# Fitting a nanobody to the helices of ribosomal protein bS20

How does a binder grip a surface where so many side chains are small? This site offers alanines, a serine and a proline on helices and a trailing loop, with a few larger hydrophobic groups and charges among them. A partner has to bury the nonpolar surface without stranding polar groups away from water.

The target is small ribosomal subunit protein bS20 from Acidobacteriota: MANHKSAAKKAKQDIARRARNRAGKSRLRTELKKIRKLIQEGSSEAVTKLPAMYSLIDRSAKKGFIHQNAADRLKARLASHMPAAQ

The binder is a 120-residue nanobody, starting as: QVKLQQSGGGLVQPGGSLRLSCAASESNLNILKEGWYRQAPGNQRELVATIISSGFTNYADSVKGRFTISRDNAKNTVYLQMNNLEPGDTAVYYCNLYVQRSPNSADQYWGQGTQVTVSS

Here is the predicted structure of the unmutated complex.
């Protein structure tokens, strides 16, 4: 029946979507841990990595791995913790 | 070379209000963050408020509910509205700007500082 084929297609699509979301969240957590460690160490490398981190966070929100509000909160929090350069 | 020109500030009585402004000399900057910091004599410079390009903000606990950071994109200007001022708010206030230069590079800029004095 057409409904069974449509349901099977949706179930397969749902499985793939959940896997992509899980992988995307895992990658984001890994990169966040790295930059947070640099910030904790006071490393100037944190400053140079901020643009790339913003890009990853924005792409993660665009792809639906995280909510836009969470993306904004993450970016703002990272920015507020950056070392003040003289 | 981006220059930040601060204005506002001055002497005010407790409970009063002031509005600080910080205008950037260039437009079309890829801004990662703008912020206000303050430094009282003998103390370290401390964060007061930040705003990112989406408009999301963060505040130090000591100023929440009293201070508001905002941005006018057309004027390349960030503001700090300071209400219900207390003597403990007395400090030099600095604006700060983070600008992305390349995928792997960002620069920081600081304003010249604006004195705020809250005296009884």
């Amino acid at each position: 029946m057409a409904n069974h084929k449509s349901a099977a297609k949706k179930a397969k699509q749902d499985i793939a979507r959940r896997a992509r979301n899980r992988a995307g969240k895992s990658r984001l957590r890994t990169e966040l841990k790295k930059i947070r460690k640099l910030i904790q160490e006071g490393s100037s490398e944190a400053v140079t990595k901020l643009p790339a981190m913003y890009s990853l966070i924005d792409r993660s929100a665009k792809k639906g791995f995280i909510h836009q509000n969470a993306a904004d909160r993450l970016k703002a929090r990272l920015a507020s913790h950056m070392p003040a350069a003289q | 070379q981006v220059k930040l020109q601060q204005s506002g500030g001055g002497l005010v009585q407790p409970g009063g209000s002031l509005r600080l402004s910080c205008a950037a000399s260039e437009s079309n900057l890829n801004i990662l963050k703008e912020g206000w910091y303050r430094q009282a004599p003998g103390n370290q410079r401390e964060l007061v408020a930040t705003i990112i390009s989406s408009g999301f903000t963060n505040y130090a606990d000591s100023v929440k509910g009293r201070f508001t950071i905002s941005r006018d994109n057309a004027k390349n200007t960030v503001y700090l509205q300071m209400n219900n001022l207390e003597p403990g708010d007395t400090a030099v206030y600095y604006c700060n700007l983070y600008v992305q230069r390349s995928p792997n590079s960002a620069d920081q800029y600081w304003g010249q500082g604006t004195q705020v004095t809250v005296s009884s």

Every structure and binding verdict here comes from computation, not from measurement. Numbering is sequential along each chain, with no antibody scheme. Substitutions are always in the binder, and each trial is compared with the incumbent, the best design so far.

## CDR2 and the edge of CDR3

Trial 1. What comes of changing threonine 50 to tyrosine and phenylalanine 56 to isoleucine? Thr50 rests on target Ser80, and Phe56 on target Asp72, Arg73 and Ala76.

Prediction: The pair is predicted to bind worse, and the model cannot place the nanobody reliably. Tyrosine may crowd Ser80, but neither substitution is tested alone.

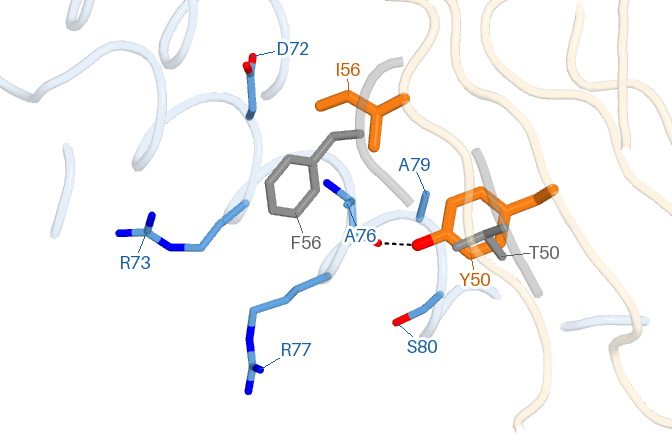
Threonine 50 to tyrosine and phenylalanine 56 to isoleucine near target Asp72, Ala76 and Ser80, with old side chains gray, new ones orange and target residues blue. Throughout, dashed lines are the polar contacts of just the one model drawn; the text counts only contacts that most of the models share.

Trial 2. How about asparagine 104 to histidine? This CDR3 residue only grazes target Thr48.

Prediction: The substitution is predicted to be neutral and is not kept. Histidine grazes the same threonine, suggesting a mostly exposed position.

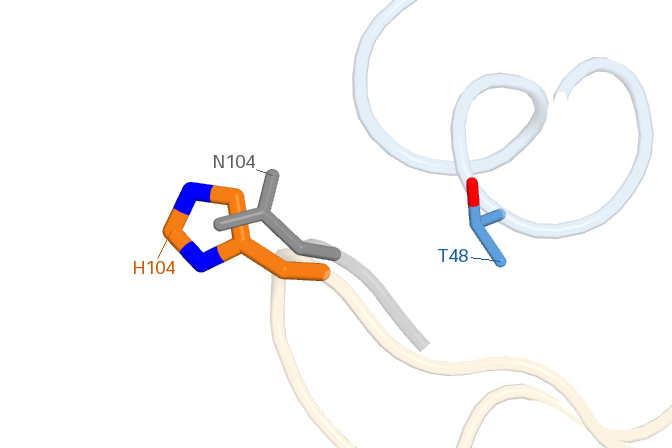
Asparagine 104 to histidine beside target Thr48.

Trial 3. What about serine 54 to alanine with phenylalanine 56 to valine? Ser54 hydrogen-bonds to target Asp72, while Phe56 covers Asp72, Arg73 and Ala76.

Prediction: This design is predicted to bind better and becomes the incumbent. Ala54 lies against Asp72, Val56 retains Asp72 and Ala76, and binder Asn58 now meets target Ser80. Smaller side chains may let CDR2 settle closer to the helix, though the credit belongs to the pair.

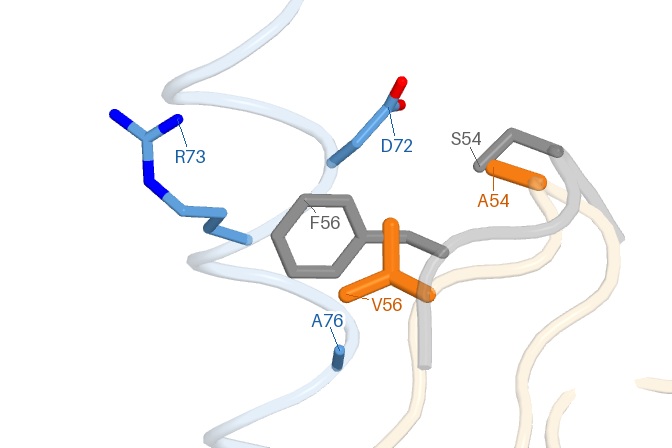
Serine 54 to alanine and phenylalanine 56 to valine beside target Asp72, Arg73 and Ala76.

## Around the central helices and the tail

Trial 4. What follows from lysine 33 to arginine plus alanine 106 to methionine? Lys33 in CDR1 leans on target Ala79, and Ala106 in CDR3 on target Pro51.

Prediction: The combination is predicted to be deleterious, with no dependable binding geometry. Both replacements are larger, so either could cause crowding.

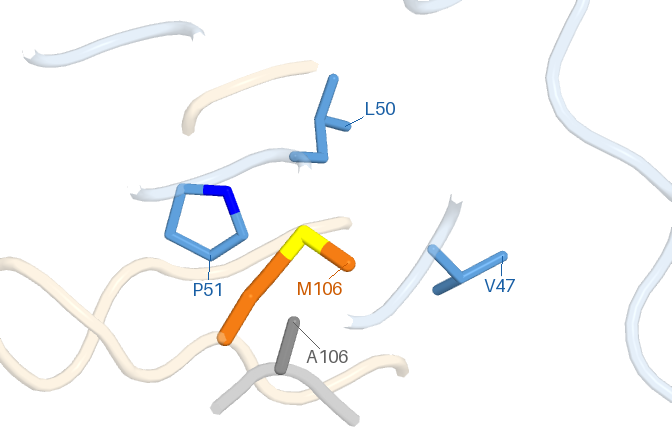
Alanine 106 to methionine near target Val47, Leu50 and Pro51.

Trial 5. How does the design take asparagine 58 to serine with asparagine 104 to tryptophan? Asn58 in CDR2 touches target Ser80 and hydrogen-bonds to the backbone of Ala76. Asn104 skims target Thr48 and Ala52.

Prediction: It is predicted to bind far worse, and its placement becomes uncertain. Serine may be too short to do Asn58's job, but the bulky tryptophan could also be responsible.

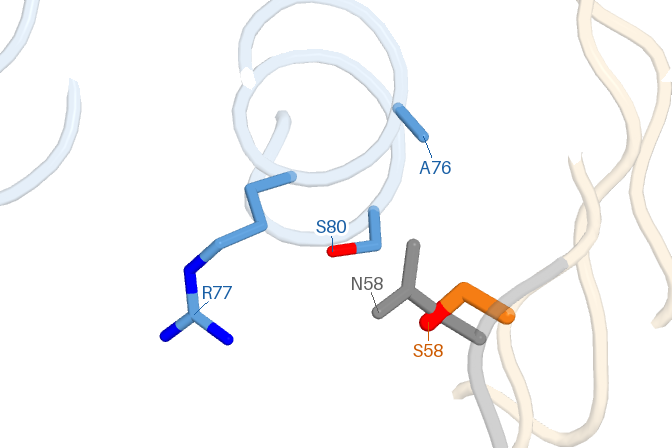
Asparagine 58 to serine near target Ala76, Arg77 and Ser80.

Trial 6. And glutamine 108 to arginine? Gln108 in CDR3 hydrogen-bonds to the backbone of Ala85 in the target's tail.

Prediction: This single substitution is predicted to be strongly deleterious. No convincing complex emerges. Arginine is longer, charged and unable to accept a hydrogen bond with its side chain, so it may be a poor stand-in for the amide.

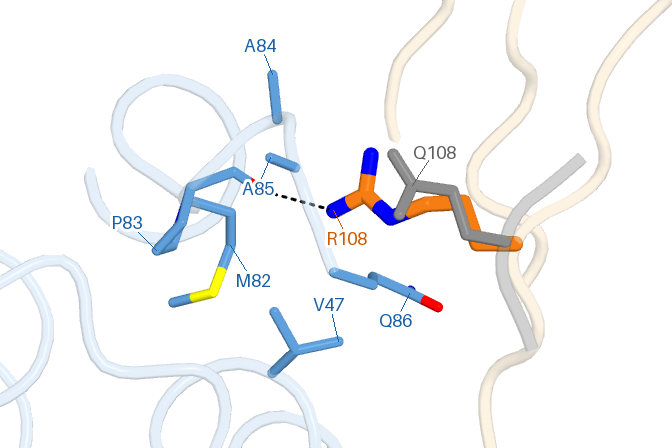
Glutamine 108 to arginine beside target Val47 and the tail from Met82 to Gln86.

## The CDR3 tip and the CDR2 turn

Trial 7. What does serine 105 to tryptophan do? Ser105 makes only glancing contact with target Pro51.

Prediction: The variant is predicted to bind worse, even though Trp105 packs against target Thr48. The contacts do not explain the loss; one possibility is that the loop prefers serine for its own shape.

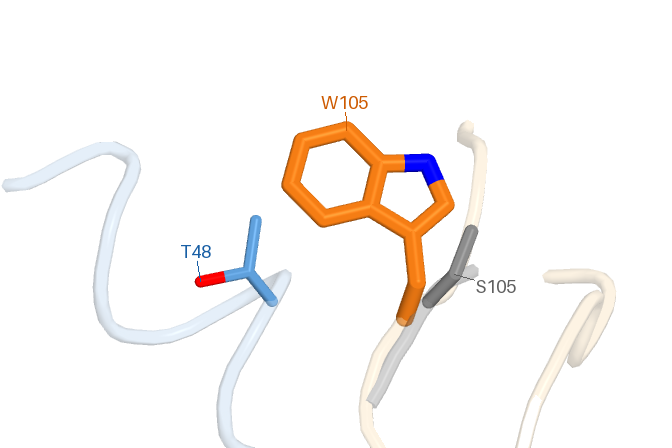
Serine 105 to tryptophan beside target Thr48.

Trial 8. What if proline 103 to valine accompanies serine 105 to threonine? Both original residues brush target Pro51, and Pro103 also brushes Ala52.

Prediction: Together they are predicted to be deleterious. The same faint contacts persist, so the cause may lie within CDR3, which loses a rigid proline and gains branched side chains.

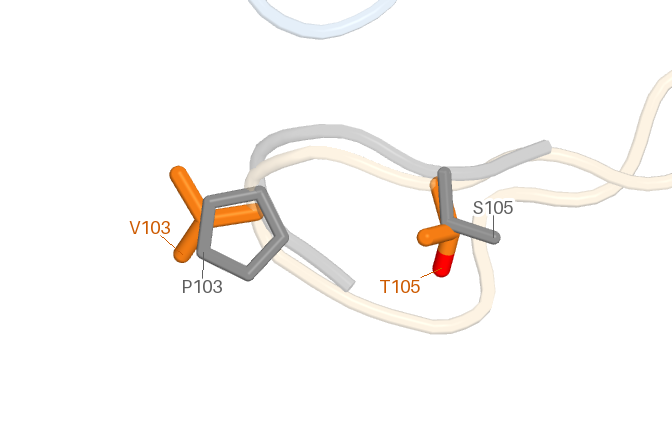
Proline 103 to valine and serine 105 to threonine, with no target residue close enough to draw.

Trial 9. Back in CDR2, what is the effect of alanine 54 to asparagine? Ala54 sits against target Asp72.

Prediction: Asparagine is predicted to bind worse, leaving the complex poorly defined. It could in principle hydrogen-bond to aspartate, but this spot may have room only for something as small as alanine or serine.

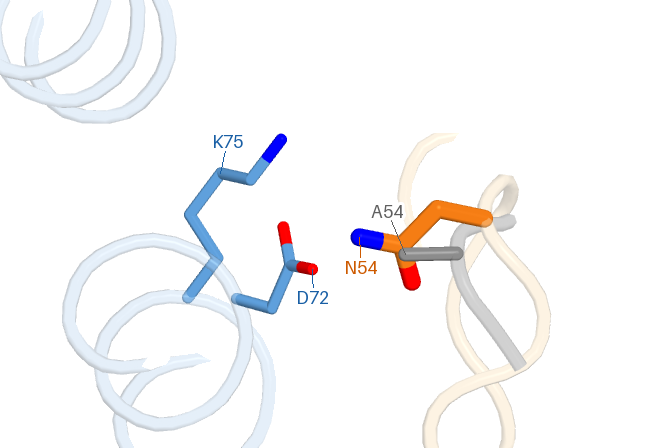
Alanine 54 to asparagine near target Asp72 and Lys75.

## CDR3 and the patch around target Leu50

Trial 10. What happens with tyrosine 98 to arginine and proline 103 to arginine? Tyr98 packs against target Val47, Leu50 and Met82 and hydrogen-bonds to the backbone of Pro83. Pro103 lightly touches target Pro51 and Ala52.

Prediction: The double substitution is predicted to bind far worse, with no trustworthy docking arrangement. A charge against that greasy patch is probably costly, although losing the proline may contribute.

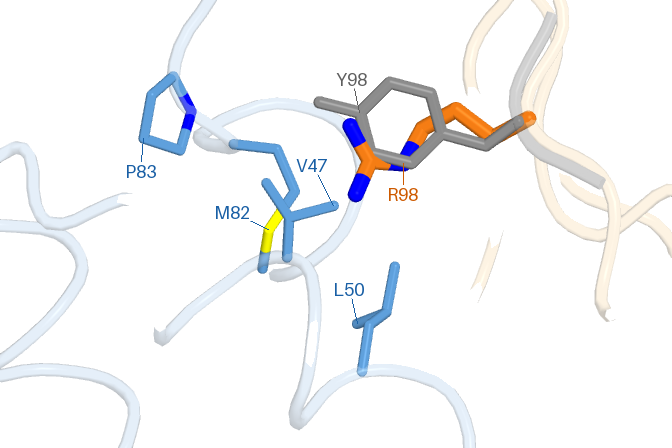
Tyrosine 98 to arginine, laid onto the earlier design's pose, with target Val47, Leu50, Met82 and Pro83.

Trial 11. What about tyrosine 98 to valine alone? The tyrosine still has its contacts with target Val47, Leu50 and Met82 and its bond to the Pro83 backbone.

Prediction: Valine is predicted to bind far better, making this the new incumbent. Val98 only grazes Val47 and Leu50. Binder Ala106 gains contact with Val47, while binder Trp110 loses a hydrogen bond to the target's Ala85 backbone. These contacts hardly account for so large a gain, but a compact nonpolar residue may let the surfaces fit with less strain.

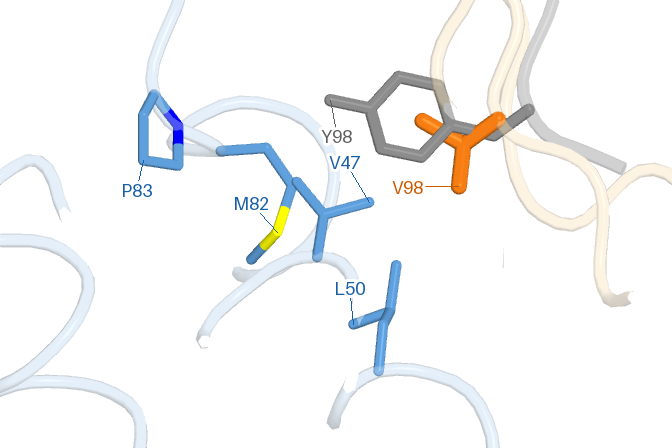
Tyrosine 98 to valine beside target Val47, Leu50, Met82 and Pro83.

Trial 12. Does serine 102 to lysine matter? Ser102 lies just within reach of target Pro51.

Prediction: The change is predicted to be neutral, and the incumbent stays. Lysine makes the same marginal contact, probably leaving its charge in water.

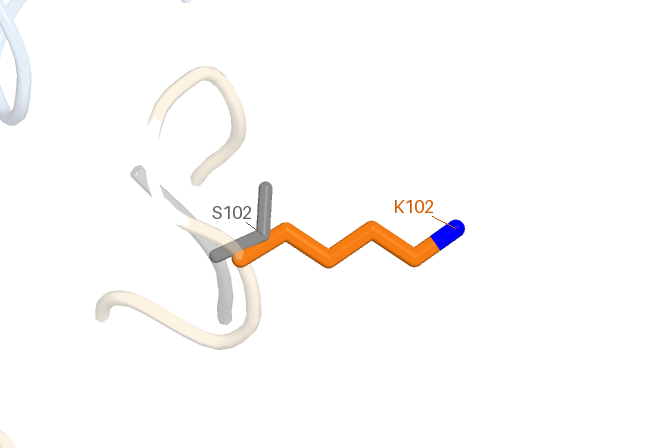
Serine 102 to lysine, with no target residue near enough to appear.

Trial 13. How does valine 98 to serine compare? Val98 has light contact with target Val47 and Leu50.

Prediction: A strongly deleterious effect is predicted. Ser98 holds no lasting contact with the target, and binder Ala106 leaves Val47. Smallness alone is apparently insufficient: the position seems to need some nonpolar bulk.

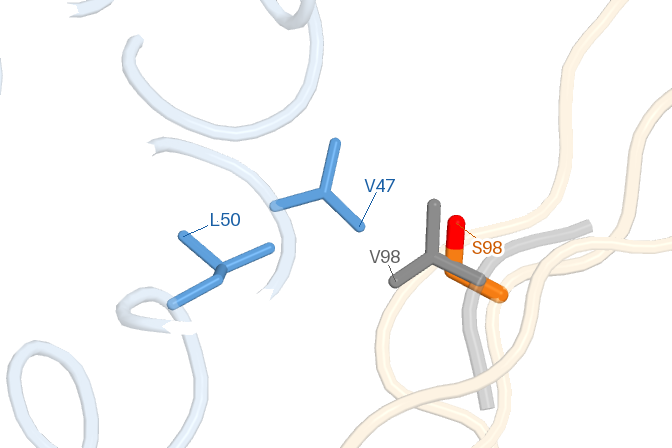
Valine 98 to serine near target Val47 and Leu50.

## Across the three loops

Trial 14. What results from lysine 33 to phenylalanine? In the incumbent, Lys33 packs on target Ala79 and hydrogen-bonds to its backbone.

Prediction: The substitution is predicted to be beneficial and is carried forward. Phe33 gives up the hydrogen bond but reaches target Leu50 and Met82 as well as Ala79. Binder Trp110 gains packing on target Ala85, and binder Ala106 loses Val47. The ring probably suits this hydrophobic patch better than a charged chain, and may use space freed at binder position 98.

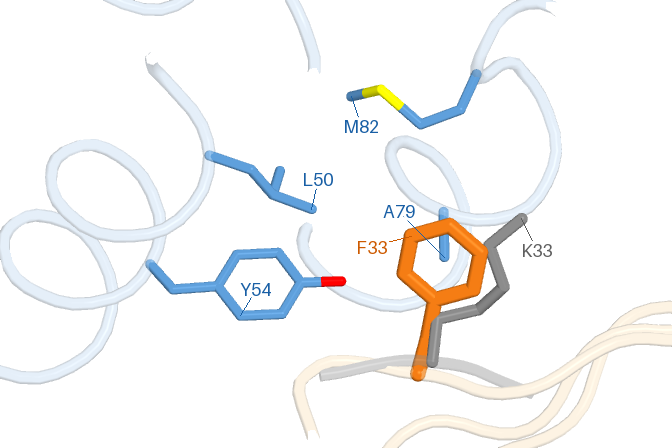
Lysine 33 to phenylalanine among target Leu50, Tyr54, Ala79 and Met82.

Trial 15. What of asparagine 104 to aspartate? Asn104 sits at the fringe of target Thr48 and Ala52.

Prediction: Binding is predicted to be about the same, so asparagine stays. Asp104 brushes only Thr48, again consistent with an exposed position.

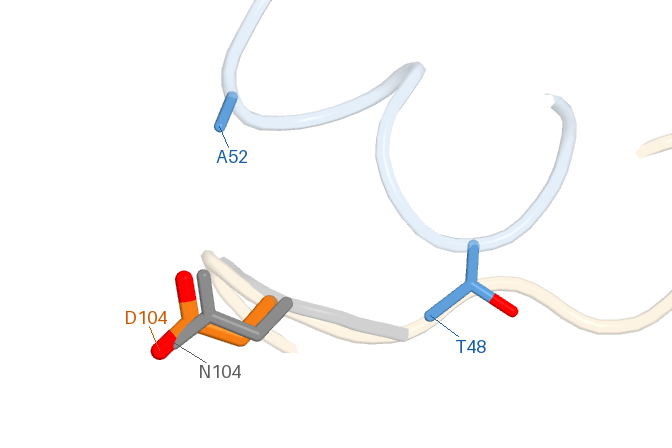
Asparagine 104 to aspartate near target Thr48 and Ala52.

Trial 16. What does isoleucine 52 to leucine bring? Ile52 in CDR2 packs against target Asp72, Lys75 and Ala76.

Prediction: Leucine is predicted to bind worse. It loses Asp72, while binder Val56 loses Ala76 and binder Asn58 stops packing on target Ser80. New hydrogen bonds from binder Thr50 and Asn58 to Ser80, and renewed contact between binder Ala106 and target Val47, do not compensate. Isoleucine's branching probably seats CDR2 better on the helix.

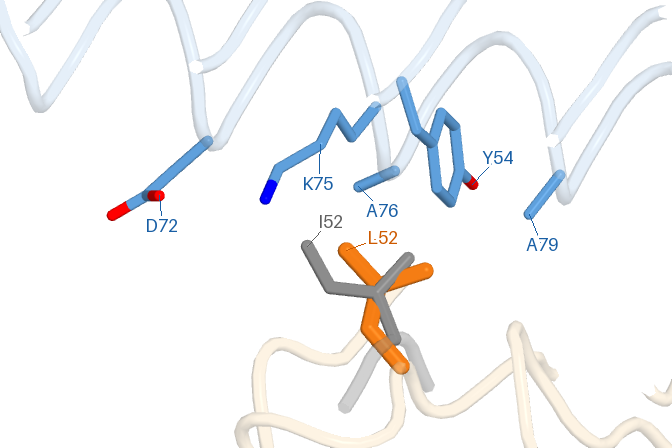
Isoleucine 52 to leucine near target Asp72, Lys75 and Ala76.

## The whole interface

The best design comes from trial 14 and combines lysine 33 to phenylalanine, serine 54 to alanine, phenylalanine 56 to valine and tyrosine 98 to valine. It is predicted to bind far better than the start, with a confidently modelled interface.

Its sequence is: QVKLQQSGGGLVQPGGSLRLSCAASESNLNILFEGWYRQAPGNQRELVATIISAGVTNYADSVKGRFTISRDNAKNTVYLQMNNLEPGDTAVYYCNLVVQRSPNSADQYWGQGTQVTVSS

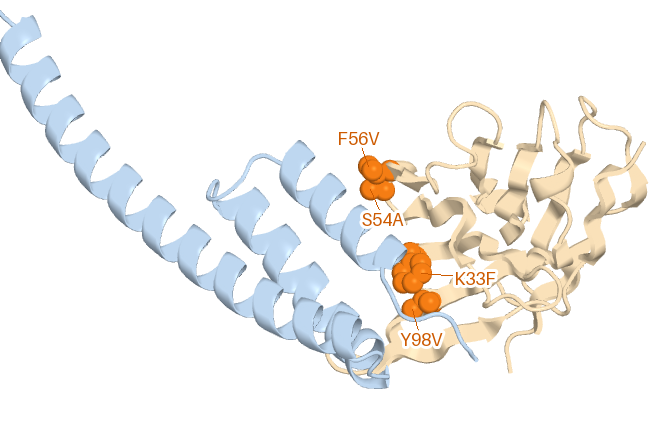
The final complex, with the target pale blue, the binder pale orange and side chains that differ from the start as orange spheres.

## What this target wants

The predictions favor nonpolar cover over target Leu50, Ala79 and Met82: an aromatic ring at binder position 33, with a compact hydrophobe at 98. Binder Leu32, Gln100 and Ala106 surround target Pro51, though their individual contributions are not isolated.

Along target Asp72 to Ala76, they favor isoleucine at binder position 52 and the small pairing of Ala54 and Val56. Binder Leu47, Thr50 and Asn58 meet target Ser80, while framework Tyr37 and Trp110 hold the target's tail. Binder positions 102 and 104 accept the polar or charged replacements tried singly.

The predictions argue against serine at binder position 98, leucine at 52, asparagine at 54, tryptophan at 105 and arginine in place of Gln108. Arginine at 33 or 98 is suspect too, although tested only in pairs. Overall, they favor well-fitted nonpolar side chains even at the cost of a hydrogen bond.